The target was the ribosomal silencing factor RsfS from Gammaproteobacteria.

Target sequence: MQADEILSHAVEALEDVKGDKITVLEVGELTDMMDYMVICTGTSKRHVQSLGQNVVEHLKSNGLQPLGSEGREMGSEWVLVDLHDVVVHVMTEEARSFYDLEKLWDIKTREQ

Starting nanobody, numbered sequentially along the chain: EVQLVESGGGLVQAGGSLRLSCVASGISIRFKLMAWYRQPPGNERDWVATIYVVAFRLADSVKGRFTVSRDNAKNTLYLQMNSLEPEDTATYYCWDMMYGIWGQGTLVTVSS

All the structures and effects on binding described here came from a prediction model, and none from an experiment.

## Mutant 1: positions 30 and 52

The first mutant had lysine in place of the nanobody's Arg30, in CDR1, and histidine in place of its Tyr52, in CDR2. It ranked higher than the start and became the working design. Lysine lay against the target's Met33, as arginine had. The smaller histidine ring gave up the target's Met34 but stayed against Met37, Leu101 and Trp105, kept a hydrogen bond to His89 and added one to Trp105. That bond may have helped, but neither mutation was tested alone.

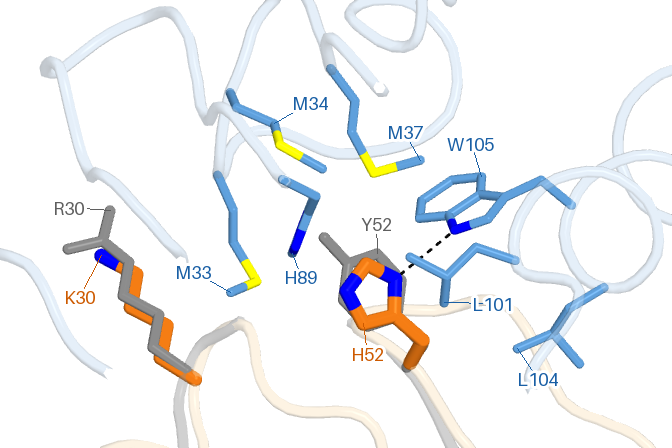
Lysine for Arg30 and histidine for Tyr52 near the target's Met33, Met37, His89 and Trp105, with old side chains gray, new ones orange and target residues blue. Only one of the repeated predictions is pictured each time, with dashes for its possible hydrogen bonds; the description keeps to bonds found in a majority of the models.

## Mutant 2: position 33

With tyrosine in place of Leu33, in CDR1, predicted binding was weaker. Both side chains met the target's Trp78, Tyr99 and Leu101, but the nanobody's own Tyr99 lost its hydrogen bond to the target's Glu70. The larger ring may have nudged the binder out of position.

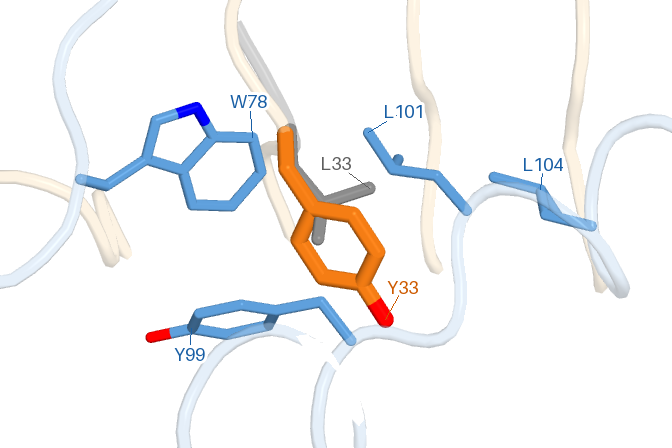
Tyrosine for Leu33, beside the target's Trp78, Tyr99 and Leu101.

## Mutant 3: position 55

Proline in place of Ala55, in CDR2, left the ranking about level, and alanine stayed. Proline rested on the same target helix residues, Leu104 and Trp105, so a compact ring apparently fitted here.

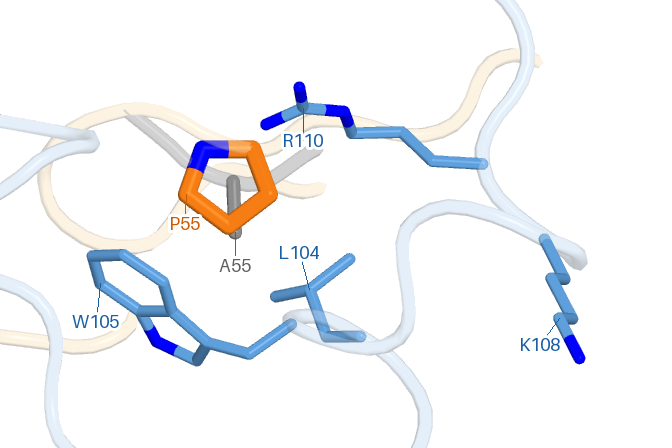
Proline for Ala55, near the target's Leu104 and Trp105.

## Mutant 4: position 53

Phenylalanine in place of Val53, in CDR2, made a far poorer predicted binder. Valine had nestled among the target's Thr31, Met33 and Trp105, whereas the mutant could not be placed reliably on the target. The space was probably too tight for a large side chain.

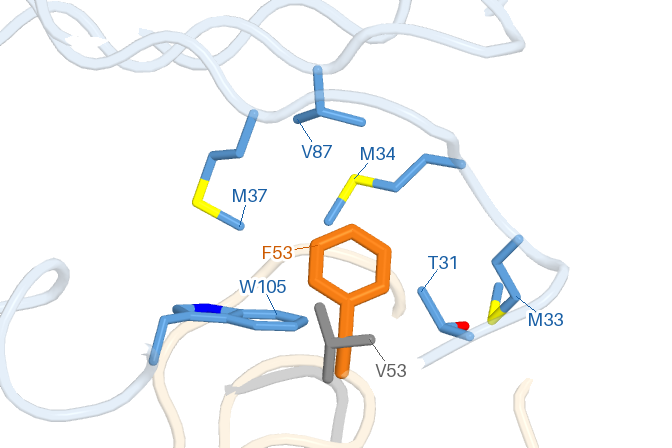
Phenylalanine for Val53, with the target's Thr31, Met33 and Trp105.

## Mutant 5: position 52

The mutant with leucine in place of His52 came out far behind in the prediction. Leucine touched the target's Met37 and Leu104, but lost Leu101 and Trp105 and could not form histidine's hydrogen bonds to His89 and Trp105. Hydrophobic bulk alone seemed insufficient here.

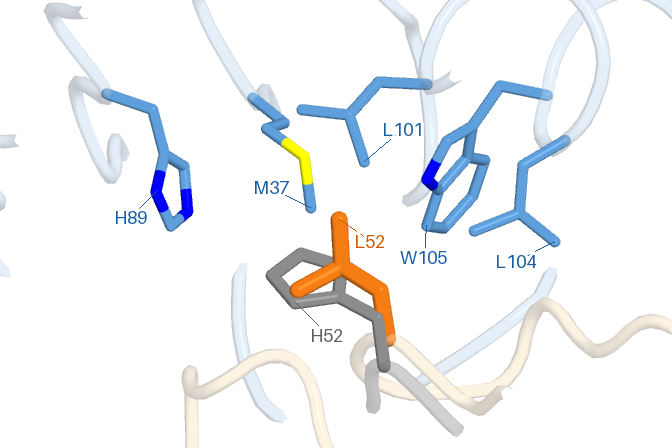
Leucine for His52, among the target's Met37, His89, Leu104 and Trp105.

## Mutant 6: position 52

Valine in place of His52 was greatly inferior by the score. This short side chain reached only the target's Leu104, abandoning all of histidine's partners. Like leucine, it lacked both a flat ring and a polar group, and either might have mattered.

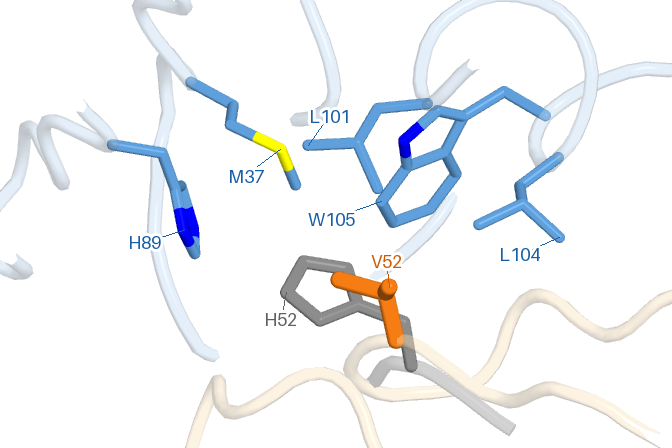
Valine for His52, with the target's Met37, His89, Leu104 and Trp105.

## Mutant 7: position 97

Alanine in place of Met97, in CDR3, gave stronger predicted binding, and this mutant became the working design. Alanine still touched the target's Tyr99, though the backbone hydrogen bond to that residue disappeared. Meanwhile the nanobody's Trp95 settled against the same tyrosine, and its Ala55 reached the target's Lys108. Trimming the long methionine may have let the surfaces sit closer.

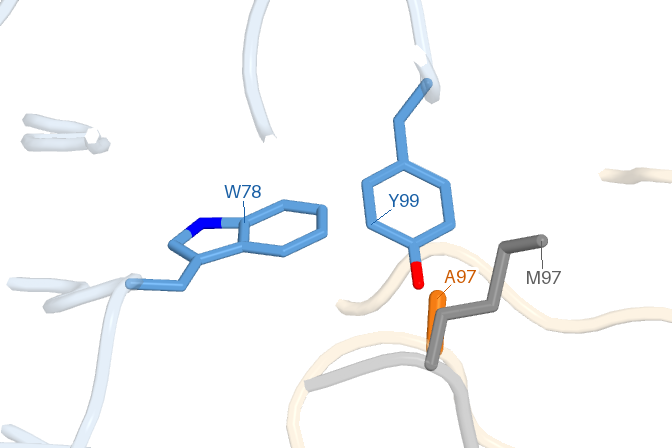
Alanine for Met97, beside the target's Trp78 and Tyr99.

## Mutant 8: position 56

With aspartate in place of Phe56, in CDR2, the design ranked far lower. Phenylalanine had only grazed the target's Leu104, aspartate made no lasting contact, and the nanobody's Val54 lost the target's Thr31. Such small changes hardly explained the drop. Perhaps the ring supported the loop, or a charge was unwelcome there.

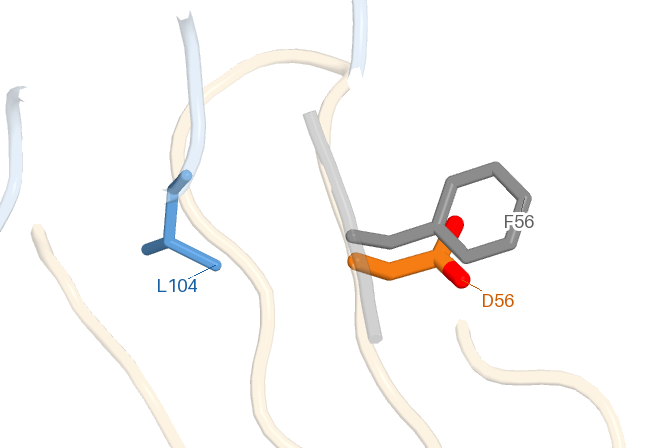
Aspartate for Phe56, near the target's Leu104.

## Mutant 9: position 27

Valine in place of Ile27, in CDR1, made little difference to predicted binding and was not kept. Either side chain merely brushed the target's Glu70, consistent with a peripheral position.

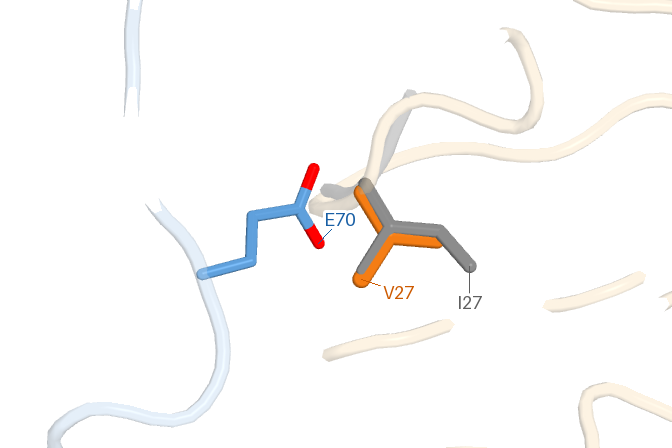
Valine for Ile27, near the target's Glu70.

## Mutant 10: position 33

Predicted binding was much weaker with proline in place of Leu33. Proline kept the target's Trp78 and Leu101 but no longer reached its Tyr99, and the nanobody's Ala55 lost the target's Lys108. Proline is shorter and constrains the backbone, so it may have both underfilled the site and distorted the loop.

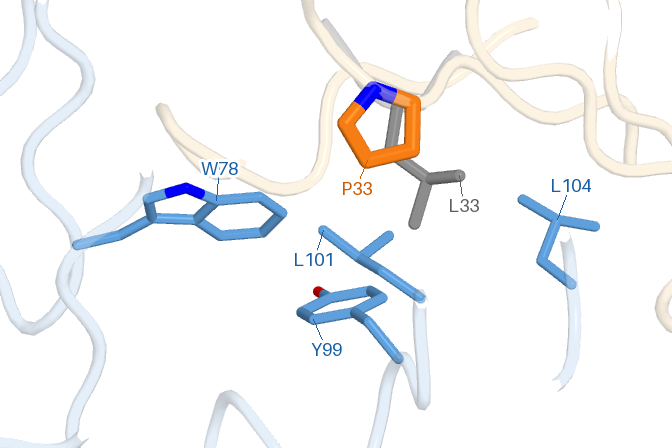
Proline for Leu33, with the target's Trp78, Tyr99 and Leu101.

## Mutant 11: positions 53 and 57

This mutant combined arginine in place of Val53 with asparagine in place of Arg57, both in CDR2. It fell far behind in the prediction. No dependable binding arrangement emerged. Arg57 had only skimmed the target's Leu104 and Ile107, while Val53 had been tucked against Thr31, Met33 and Trp105. Given the phenylalanine result, crowding at 53 was the likelier cause, though the mutations were not separated.

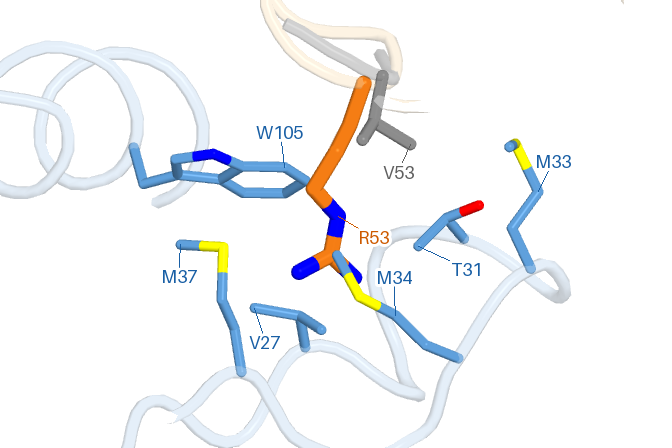
Arginine for Val53, with the mutant laid onto the earlier design's pose near the target's Thr31, Met33 and Trp105.

## Mutant 12: position 50

Isoleucine in place of Thr50, in CDR2, was about equal by the score, so threonine remained. A glancing contact with the target's Leu104 became firmer hydrophobic packing, without any clear predicted benefit.

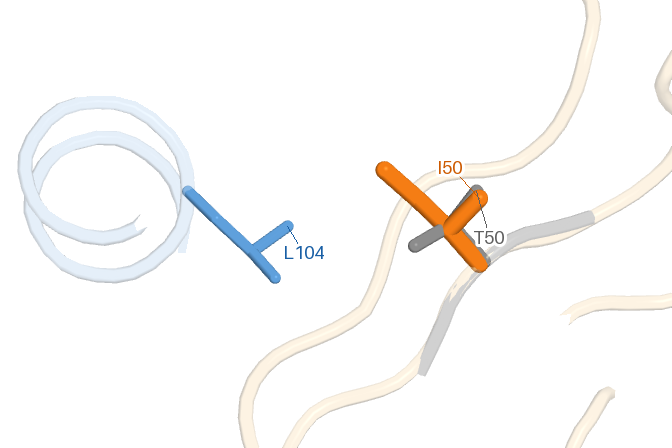
Isoleucine for Thr50, beside the target's Leu104.

## Mutant 13: position 31

The mutant with tyrosine in place of Phe31, in CDR1, ranked alongside the working design and was set aside. Both rings lay against the target's Met33, Met34, Leu80, Asp82 and Val87, and tyrosine added a hydrogen bond to the backbone of Met33. That bond may only have repaid the cost of taking a hydroxyl out of water.

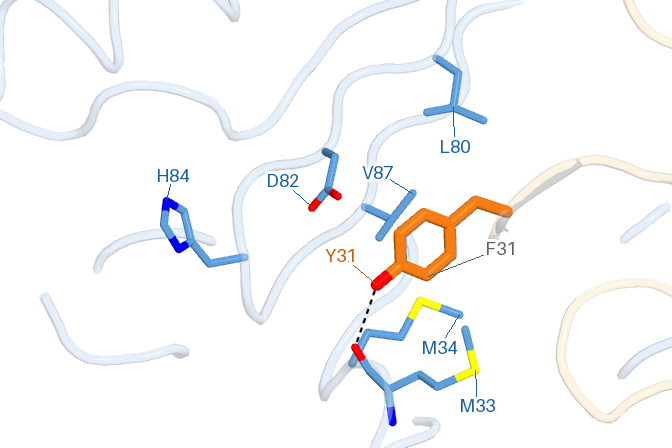
Tyrosine for Phe31, among the target's Met33, Met34, Leu80, Asp82 and Val87.

## Mutant 14: position 33

Isoleucine in place of Leu33 produced a poorer predicted binder. It met the same target residues, Trp78, Tyr99 and Leu101, so the contacts offered no explanation. Together with tyrosine and proline, it suggested that leucine's particular shape mattered.

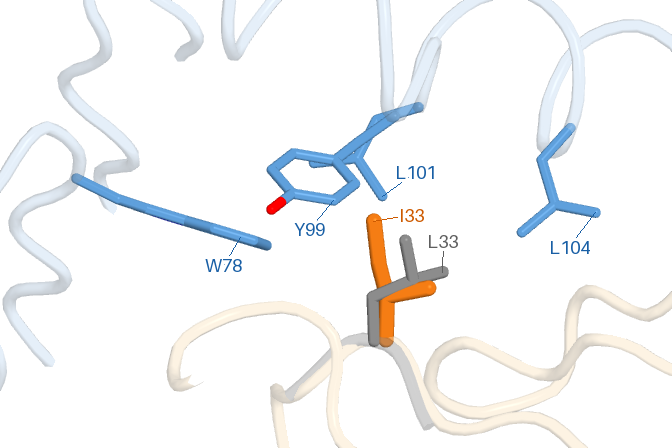
Isoleucine for Leu33, against the target's Trp78, Tyr99 and Leu101.

## Mutant 15: position 55

Tryptophan in place of Ala55 ranked much lower. It kept the target's Trp105 and found Leu30, but lost Leu104 and Lys108. The nanobody's Val53 also came away from the target's Thr31, and its Val54 from Trp105. Where proline had fitted, this much larger ring probably levered CDR2 out of place.

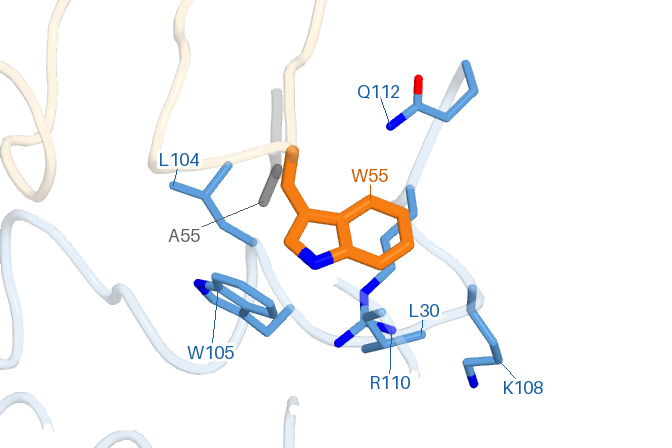
Tryptophan for Ala55, near the target's Leu30, Leu104, Trp105 and Lys108.

## Mutant 16: positions 57 and 99

Here asparagine in place of Arg57, in CDR2, came with phenylalanine in place of the nanobody's Tyr99, in CDR3. Predicted binding was essentially unchanged, and neither was kept. Asparagine settled against the target's Ile107. Phenylalanine, lacking a hydroxyl, traded the hydrogen bond to the target's Glu70 for contact with Gly71 and Met74. The effects may have offset each other, but asparagine's acceptance here cast further suspicion on arginine at 53 in mutant 11.

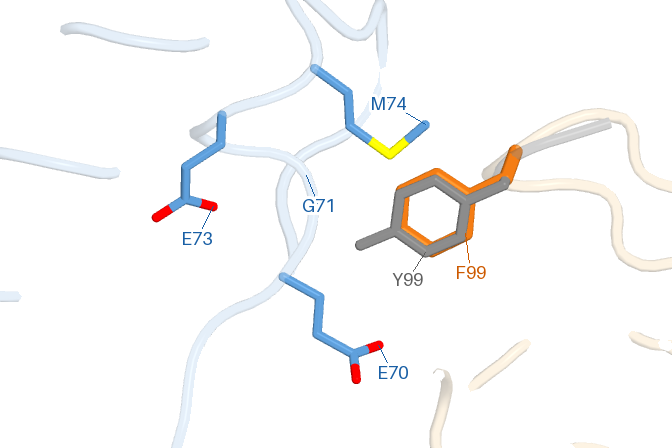
Phenylalanine for the nanobody's Tyr99, near the target's Glu70, Gly71 and Met74.

## Mutant 17: position 52

Asparagine in place of His52 was far inferior by the score. It still touched the target's Trp105, but without the hydrogen bond, and it lost Met37 and Leu101. Polarity alone thus did not replace histidine either. The site seemed to favor an aromatic ring able to form hydrogen bonds, as histidine and the original tyrosine both were.

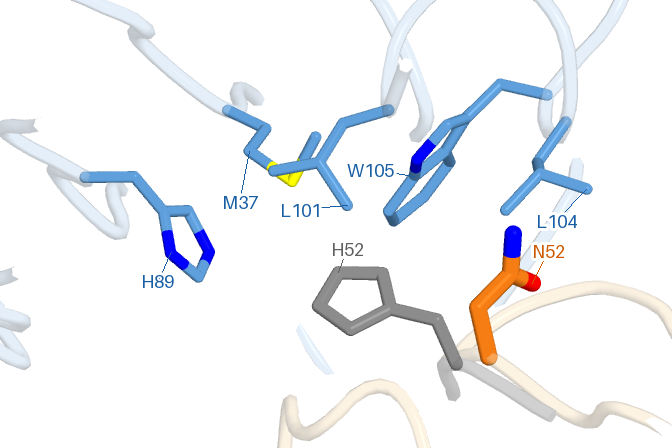
Asparagine for His52, with the target's Met37, Leu101 and Trp105.

## Mutant 18: position 98

With phenylalanine in place of Met98, in CDR3, the mutant came out ahead in the prediction and became the working design. Methionine had rested on the target's strand residues Trp78 and Leu80. The ring kept both and also covered Glu70, Gly71 and Val79, although the nanobody's Phe31 lost Leu80. A broad, rigid side chain probably matched this surface better than a flexible one.

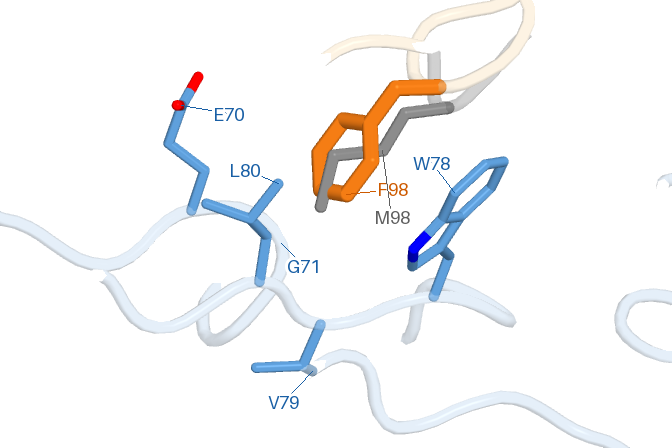
Phenylalanine for Met98, against the target's Glu70, Gly71, Trp78, Val79 and Leu80.

## Mutant 19: position 56

Tyrosine in place of Phe56 was neither better nor poorer as a predicted binder, and phenylalanine stayed. Tyrosine still grazed the target's Leu104 and also brushed Ile107 and Glu111. Set against aspartate, this suggested that the ring mattered more than its faint contacts implied.

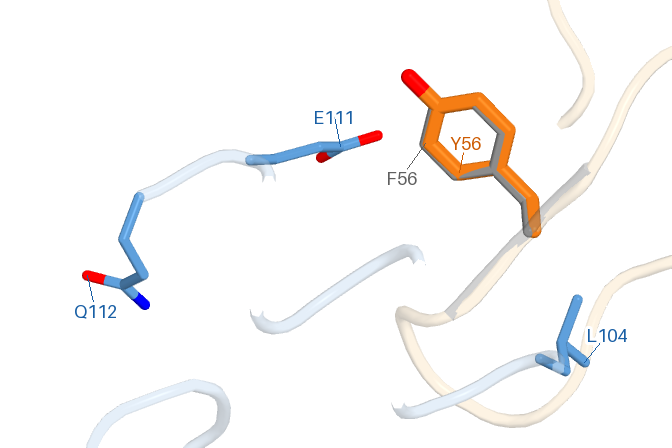
Tyrosine for Phe56, near the target's Leu104 and Glu111.

## What the predictions favored

The best design was mutant 18, which carried Lys30, His52, Ala97 and Phe98. It ranked far higher than the start, and its interface was predicted with confidence.

Final sequence: EVQLVESGGGLVQAGGSLRLSCVASGISIKFKLMAWYRQPPGNERDWVATIHVVAFRLADSVKGRFTVSRDNAKNTLYLQMNSLEPEDTATYYCWDAFYGIWGQGTLVTVSS

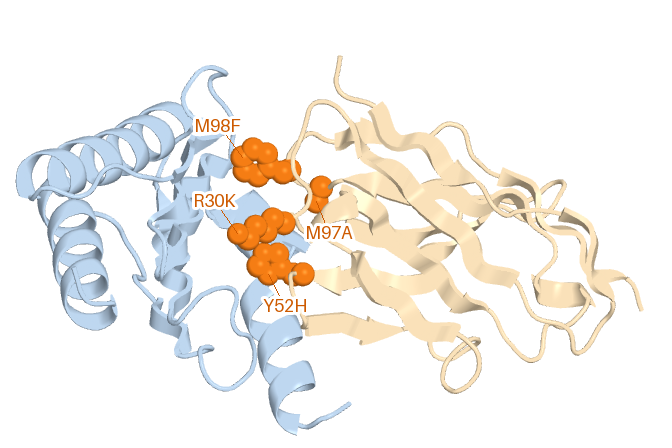
The final complex, with the target pale blue, the nanobody pale orange and the side chains that differ from the start as orange spheres.

The predictions favored closely fitted, largely hydrophobic packing with a few polar anchors. In CDR1, that meant phenylalanine or tyrosine at 31 against the target's Met33, Met34 and Val87, and leucine at 33 against its Trp78, Tyr99 and Leu101. The nanobody's Lys32, never varied, formed a salt bridge with the target's Glu70.

In CDR2, they favored a hydrogen-bonding aromatic ring at 52, facing the target's Met37, Leu101 and Trp105, then compact side chains at 53 and 55 and an aromatic at 56. In CDR3, they preferred a small residue at 97 beside the target's Tyr99, and a broad ring at 98 over its Trp78 and Leu80.

The changes to avoid, by these predictions, were bulk at 53 or 55, aliphatic side chains or asparagine at 52, aspartate at 56, and any of the tested replacements for Leu33, especially proline.